# Fitting a helical minibinder to a velvet domain

How does a pair of helices grip a surface made of strands and loops? This site, on a velvet domain-containing protein from Botryosphaeriales, mixes greasy side chains with charged ones and with exposed backbone at a glycine-rich turn. A binder has to cover the greasy parts without stranding polar groups away from water.

The target sequence: MRTLNSRVREQSIQNSVGRAGSYNTSGYVMDVIAQPPGTARLGQPMRATVTVRLRRSRAAPDSDLEDGRLLAVATLVTRGADGASIPVGPDALTGPRLFDSIHPVEDEAEDVVGYASFPDLAIRQEGMYMIRIALIRVTGGQGETTQIVDTGAIIVRRN

The starting minibinder, 65 residues long: MSQREFQRFLLERAETHLAFLLREFRRFLRGRKSEDDEEDIRTYRYYVKRIRNTIEIIEELRRGL

This is the structural model for those sequences.
């Protein structure tokens, strides 16, 4: 456990080099299939339901992936001067839920694990933001981020 | 963020979500109009499944703290 945290930090430096390795270890592909609007009024719930779809990667069919609970968490990020994504304080994003379990739907395609959705999100700071969806696997009493995806940019204005 | 802080963050989010689901389920039960339509049956099953999954996640996260 302790060595995993050190390895995760070092792997963030190696993201551009470890492209093939990242696909092999995740076992899943998460896509934003319903985007937020490109603009939003400060503090007003957005009319779109941000939705992600989780599909199983063909590259990792026999792993221990089926033993954990999968969930998605929504947070807010912005773009820094160097282009890096920067977390924004947790109070800036509000909504009826900022957490959803991955929920399968009947008659889904063979590789679709399920969906998570976040309705009526609102942003309480002006600026340009993305909503970050993190896929969390809960196994053995521990939550571990396995994948992230960012939505398109949202320009939040007081108007 | 430390792993313990992350666990507490996830637990807080899950507990808030459970409270929301329970409120919405209660509202659904009060507004149910017909026992013969398949839509009400599907909605009932949807809430039960989501509530159960959320409880299980909460229990698992608590074991890790």
């Amino acid at each position: 456990m302790r060595t995993l945290n050190s390895r995760v930090r070092e792997q963030s430096i190696q993201n551009s080099v470890g492209r093939a390795g990242s696909y092999n270890t995740s076992g899943y592909v998460m896509d934003v299939i319903a985007q937020p609007p490109g603009t939003a009024r400060l503090g007003q719930p957005m009319r779109a339901t941000v939705t992600v779809r989780l599909r199983r990667s063909r590259a990792a069919p026999d792993s221990d992936l089926e033993d954990g609970r999968l969930l998605a968490v929504a947070t807010l990020v912005t773009r820094g001067a160097d282009g890096a994504s920067i977390p924004v304080g947790p109070d800036a994003l509000t909504g009826p839920r900022l957490f959803d379990s991955i929920h399968p739907v009947e008659d889904e395609a063979e590789d679709v694990v399920g969906y998570a959705s976040f309705p009526d999100l609102a942003i309480r700071q002006e600026g340009m933001y993305m909503i970050r969806i993190a896929l969390i696997r809960v196994t053995g009493g521990q939550g571990e981020t396995t994948q992230i995806v960012d939505t398109g940019a949202i320009i939040v204005r007081r108007n | 963020m430390s792993q313990r802080e992350f666990q507490r963050f996830l637990l807080e989010r899950a507990e808030t979500h459970l409270a929301f689901l329970l409120r919405e389920f209660r509202r659904f039960l009060r507004g149910r109009k017909s026992e013969d339509d398949e839509e009400d049956i599907r909605t009932y099953r949807y809430y039960v499944k989501r509530i159960r999954n959320t409880i299980e996640i909460i229990e698992e996260l608590r074991r890790g703290l």

All structures and binding outcomes here are computed, not measured. Each candidate adds mutations to the working design, the best binder so far, and is compared with it.

## 1. Ala14His and Glu56Trp

The binder's Ala14 rests against target Phe99, while its Glu56 forms a salt bridge with target Arg69. Together, these mutations are predicted to weaken binding greatly.

The variant has no reliable placement on the target. Crowding at Phe99 or the lost charge pair could be responsible, and we discard both mutations.

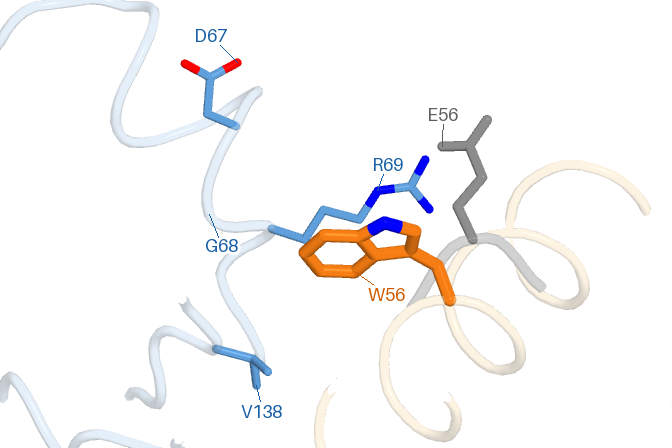
Glu56Trp near target Arg69 and Val138, with the old side chain gray, the new one orange and target residues blue. Throughout, dashed lines are the polar contacts of just the one model drawn; the text counts only contacts that most of the models share.

## 2. Ile57Tyr and Glu60Thr

Binder Ile57 nestles against target Arg69, Leu71 and Phe99. Binder Glu60 lies against target Val138 and hydrogen-bonds to the backbone of Gly140 and Gly141. Against the working design, this variant's predicted binding is far worse.

Its position is uncertain. Tyrosine may be too bulky, or threonine too short to reach the turn.

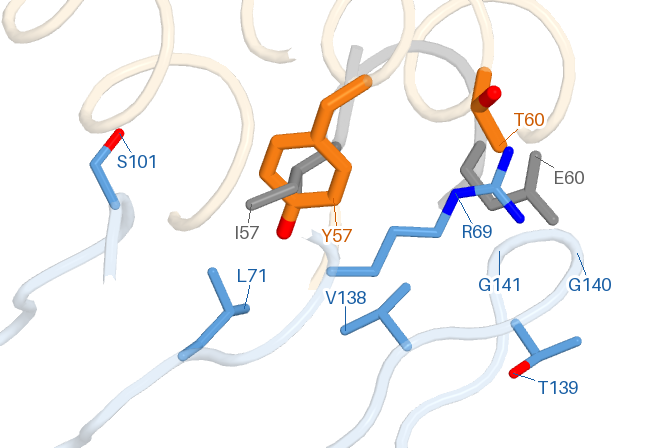
Ile57Tyr and Glu60Thr with target Arg69, Leu71, Val138, Gly140 and Gly141.

## 3. Phe6His and Ile57Asp

Binder Phe6 leans on target Ile136, and binder Ile57 on the patch around target Leu71. If you make these mutations, predicted binding goes down sharply.

No dependable complex emerges. Both put polar groups against greasy surfaces, which probably costs favorable contact with water for little return.

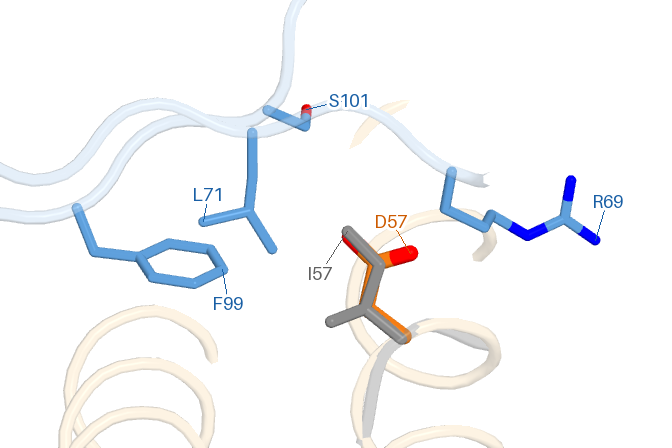
Ile57Asp laid onto the working design's pose, beside target Arg69, Leu71 and Phe99.

## 4. Glu56Leu and Leu61Tyr

Binder Glu56 pairs with target Arg69, and binder Leu61 touches target Val138. For this variant, the expected strength of binding shrinks drastically.

The binder finds no convincing position. Leucine cannot make a salt bridge and tyrosine may crowd Val138, but their effects can't be separated.

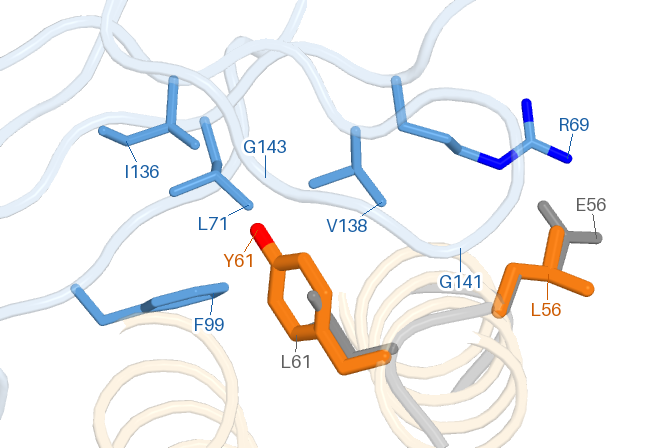
Glu56Leu and Leu61Tyr laid onto the working design's pose, near target Arg69 and Val138.

## 5. Leu10Asn

Binder Leu10, on the first helix, sits against target Ile136. Leu10Asn is predicted to weaken binding severely.

This mutation alone leaves the binding mode unresolved. Asparagine is close to leucine in size but polar, suggesting that this spot needs a hydrophobic side chain.

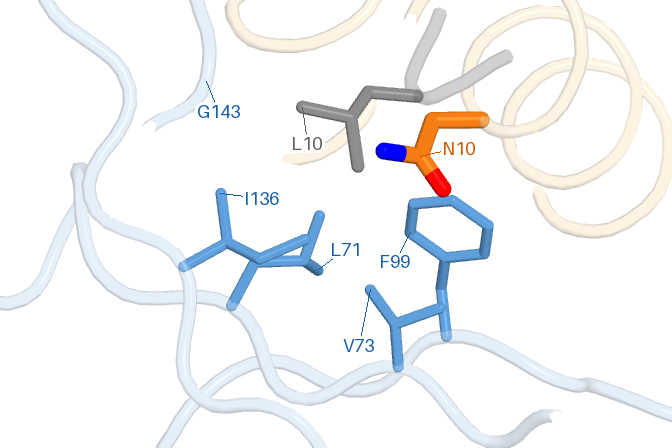
Leu10Asn with target Leu71, Val73, Phe99 and Ile136.

## 6. Leu10Phe and Glu56Asp

These mutations keep the greasy character of binder Leu10, by target Ile136, and the charge of binder Glu56, by target Arg69. The variant's computed binding comes out far worse than the working design's.

No trustworthy arrangement appears. Shape may matter as much as chemical class: phenylalanine is bulkier and aspartate has less reach, and either could spoil the fit.

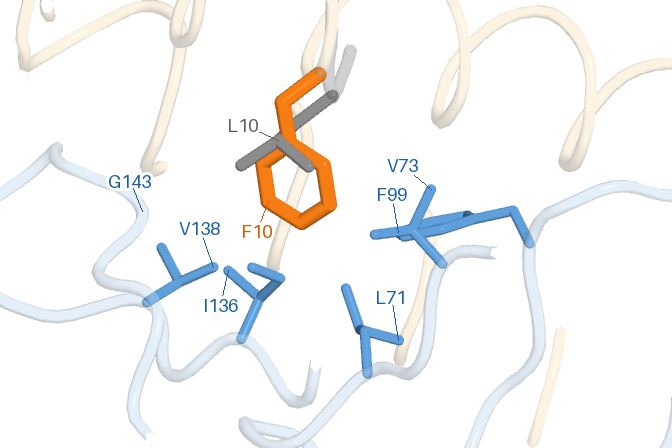
Leu10Phe among target Leu71, Val73, Phe99 and Ile136.

## 7. Phe6Val and Leu10Ala

Binder Phe6 and Leu10, a helical turn apart, both cover target Ile136. Make these mutations and modelled binding drops steeply.

The complex is poorly defined, plausibly because the smaller side chains leave a gap over Ile136. We still have the starting sequence as our working design.

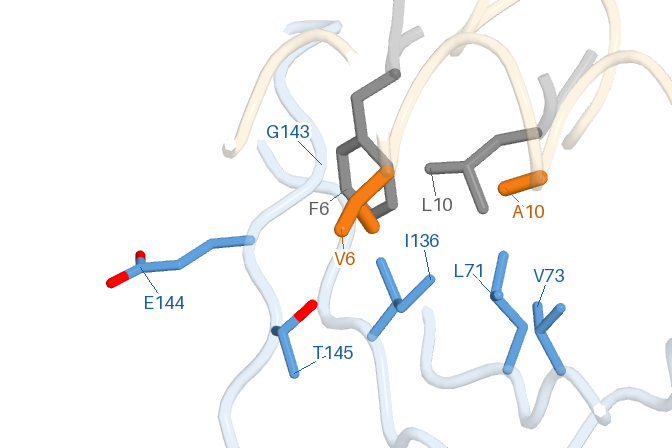
Phe6Val and Leu10Ala near target Val73, Ile136 and Gly143.

## 8. Lys49Arg

Binder Lys49 only grazes target Pro104. For the Lys49Arg variant, predicted binding strength persists at about the same level.

The arginine makes no lasting contact with the target, so the swap probably just exchanges one exposed positive charge for another. We keep the lysine.

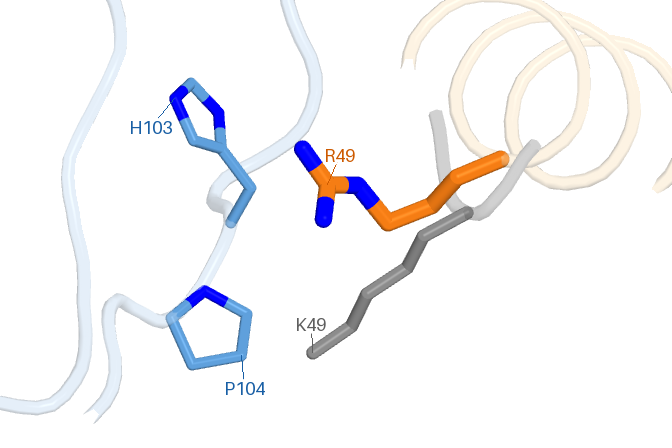
Lys49Arg beside target His103 and Pro104.

## 9. His17Asn

Binder His17 lies against target Phe99. His17Asn is predicted to improve binding greatly.

Asn17 still touches Phe99 and now also meets target Arg97, although binder Phe9 loses contact with target Val73. A compact amide may fit this boundary between greasy and charged surface better than a ring. Asn17 joins the working design.

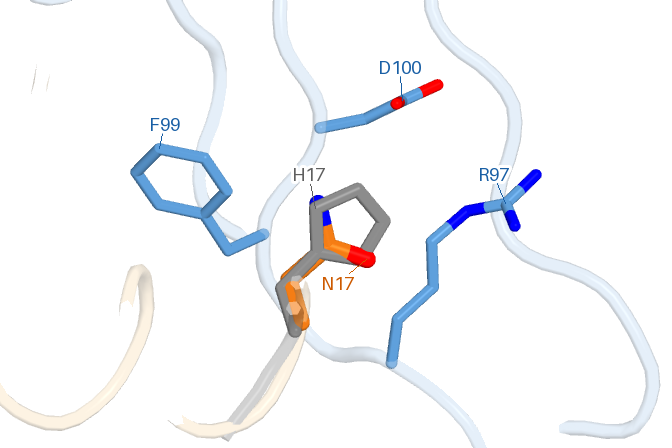
His17Asn with target Arg97, Phe99 and Asp100.

## 10. Ala14Met and Asn17Arg

Binder Ala14 and Asn17 both touch target Phe99, with Asn17 also against target Arg97. Compared with the working design, predicted binding is far worse.

The variant has no credible docked position. Both side chains grow in what may be a tight space, and the new arginine could repel Arg97. Neither is kept.

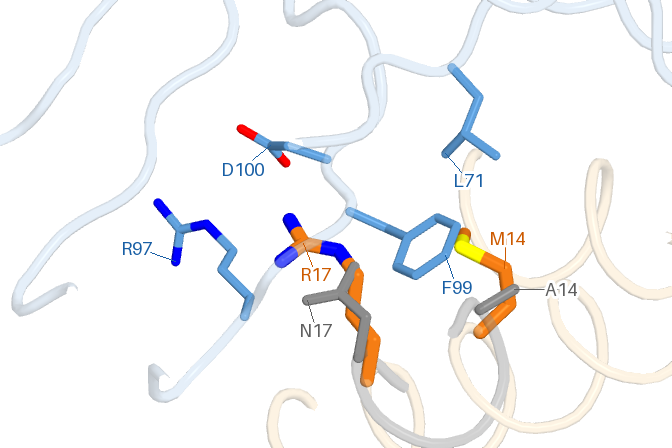
Ala14Met and Asn17Arg near target Arg97, Phe99 and Asp100.

## 11. Thr16Asn and Phe20Tyr

Binder Thr16 has no persistent contact with the target, while binder Phe20 rests on target Pro96. If you make both mutations, expected binding goes up.

Tyr20 keeps Pro96 and adds contact with target Arg97, while Asn16 stays clear of the interface. A ring with a polar tip plausibly suits this loop, though tyrosine's share of the gain isn't isolated. Both mutations carry forward.

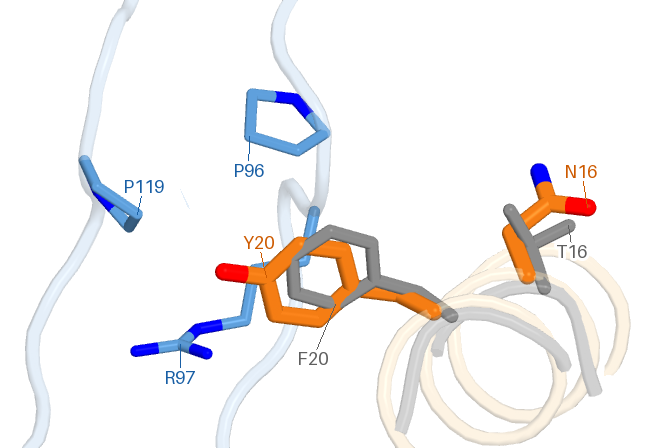
Thr16Asn and Phe20Tyr, with target Pro96, Arg97 and Pro119.

## 12. Gln3Asn and Phe6Trp

Binder Gln3 hydrogen-bonds to target Gln142 and the Gly143 backbone, and binder Phe6 contacts target Ile136 and Gly143. For this variant, computed binding strength falls a long way.

Asn3 keeps only the Gln142 bond, while Trp6 touches Ile136 and bonds to the Gly143 backbone. Binder Phe9 and Leu10 gain contacts, but binder Gln7 loses its backbone bond to target Gly141, and binder Arg13 loses those to target Ala74 and Leu98. The larger ring may shift the helix. We drop the pair.

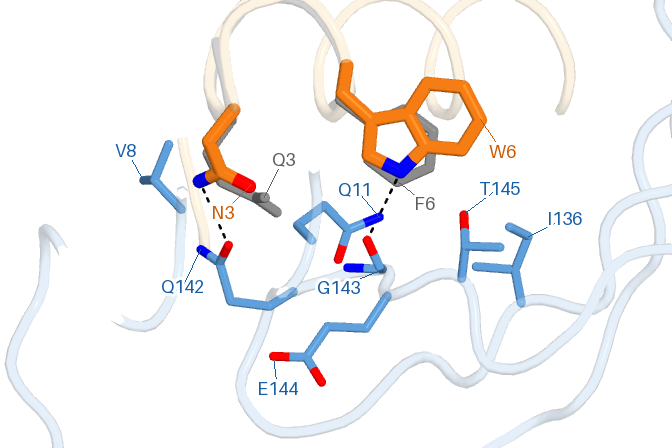
Gln3Asn and Phe6Trp near target Ile136, Gln142 and Gly143.

## 13. Arg50Lys and Asn53Asp

Binder Arg50 forms a salt bridge with target Asp100 and a hydrogen bond with His103, but sits near the like charge of target Arg97. Binder Asn53 just brushes target Ser101. The two mutations are predicted to improve binding.

Lys50 keeps the salt bridge, loses the close approach to Arg97 and bonds to the backbone of target Ser101 and Tyr115. Binder Asp53 and Lys49 now touch His103, and binder Asn17 hydrogen-bonds to Arg97, though binder Glu60 loses a salt bridge to target Arg69. Better charge placement may explain the gain, and we keep both mutations.

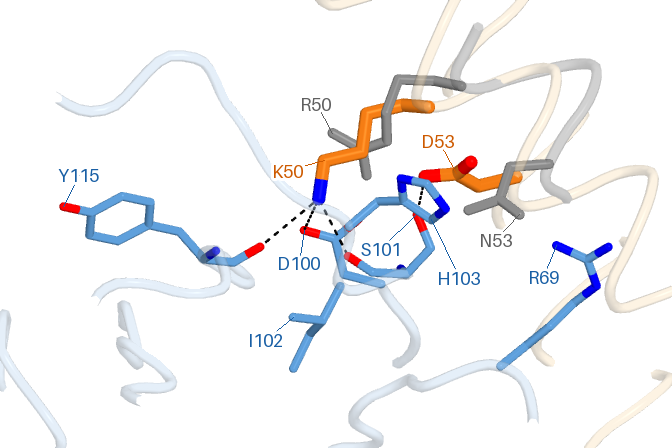
Arg50Lys and Asn53Asp with target Asp100, Ser101, His103 and Tyr115.

## 14. Met1Ile and Asp53Leu

Binder Met1 makes no consistent target contact, and binder Asp53 sits against target His103. This variant's modelled binding is worse than the working design's.

Ile1 reaches target Ser12, Ile13 and Ser16, while Leu53 touches target Arg69, Ser101 and His103. Binder Glu60 regains its salt bridge, but binder Asn17 loses its bond to target Arg97. The added contacts don't explain the decline, though leucine may be ill suited to such polar neighbors. Neither mutation stays.

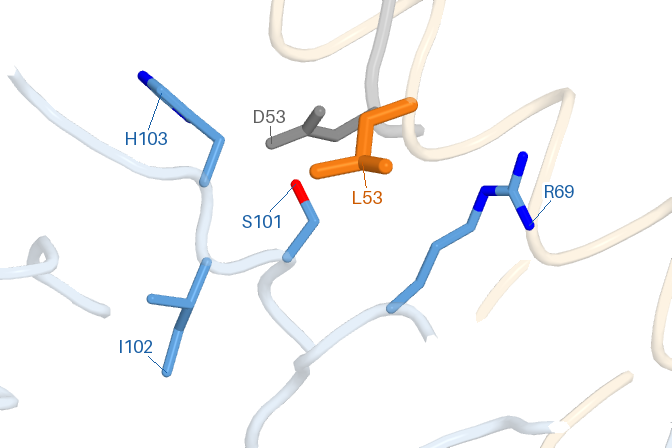
Asp53Leu beside target Arg69, Ser101 and His103.

## 15. Ile57Glu

Binder Ile57 contacts target Leu71 and Phe99 as well as the positively charged Arg69. If you make Ile57Glu, predicted binding plunges.

The binder can no longer be placed with confidence. Any attraction to Arg69 is probably outweighed by burying a charge against hydrophobic residues, in keeping with the earlier Ile57Asp candidate.

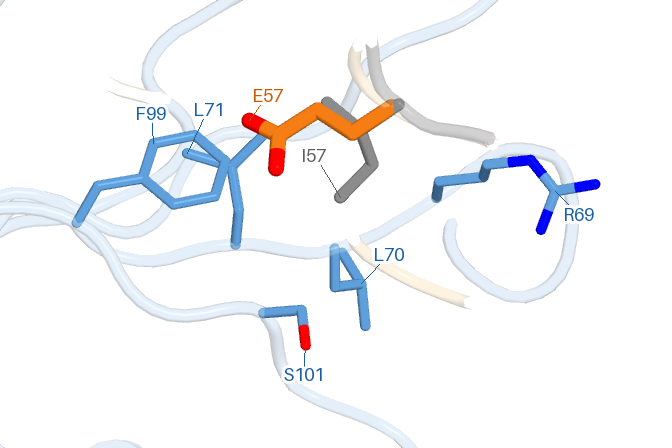
Ile57Glu laid onto the working design's pose, near target Arg69, Leu71 and Phe99.

## 16. Asn17Tyr

Binder Asn17 hydrogen-bonds to target Arg97 and touches Phe99. For the Asn17Tyr variant, the expected strength of binding shrinks.

Tyr17 contacts both residues and bonds to target Asp100, but the Arg97 bond disappears, as does binder Asp53's contact with target His103. Together with the histidine and arginine versions, this suggests that a small polar side chain fits best. Asparagine stays.

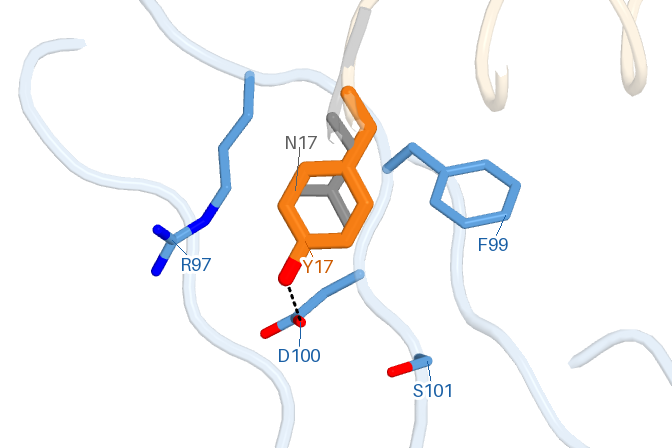
Asn17Tyr with target Arg97, Phe99 and Asp100.

## 17. Gln7Tyr and Leu21Gln

Binder Gln7 lies along target Gln142 and hydrogen-bonds to the backbone of Gly141 and Gly143. Binder Leu21 skims target Arg97. These mutations are predicted to weaken binding considerably.

Tyr7 keeps the Gly143 bond but not the Gly141 one, and Gln21 makes no stable contact. Binder Tyr46 picks up target His103, but binder Gln3 and Phe6 lose their hold on Gly143, and Asn17 loses its Arg97 bond. The ring may disrupt the fit at the turn, though Gln21 could contribute. We discard both.

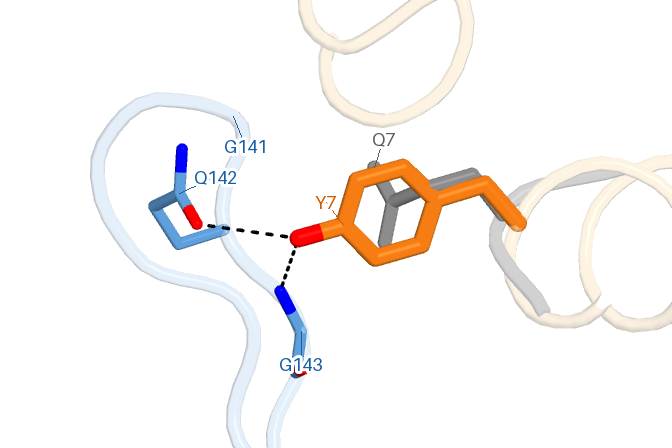
Gln7Tyr beside target Gly141, Gln142 and Gly143.

## What this target wants

The best design is candidate 13, carrying Thr16Asn, His17Asn, Phe20Tyr, Arg50Lys and Asn53Asp. It has a confidently modelled interface and far better predicted binding than the start.

Its sequence: MSQREFQRFLLERAENNLAYLLREFRRFLRGRKSEDDEEDIRTYRYYVKKIRDTIEIIEELRRGL

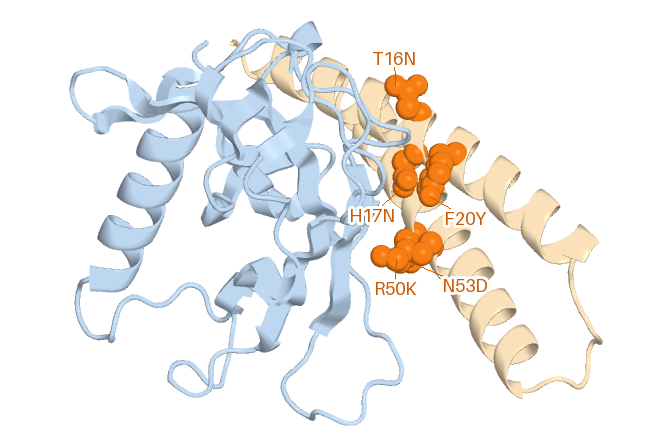
The final complex, with the target pale blue, the binder pale orange and side chains that differ from the start as orange spheres.

The predictions favor a closely fitted hydrophobic center: binder Phe6 and Leu10 on target Ile136, Ala14 on Phe99, Ile57 on Leu71 and Phe99, and Leu61 on Val138. The evidence is clearest at binder positions 10 and 57, where single polar substitutions are very costly.

Around that center, they favor polar side chains with the appropriate reach. Binder Gln3, Gln7 and Glu60 bond to the backbone of the target's glycine-rich turn, and binder Arg13 to that of Ala74 and Leu98. Binder Glu56 and Lys50 pair with target Arg69 and Asp100, respectively. Near target Arg97, the preference is for a small amide at binder position 17 and probably tyrosine at 20, while binder Asp53 meets target His103.

The predictions argue against burying charge, resizing the central side chains or crowding position 17, and against trading established hydrogen bonds for extra contact area.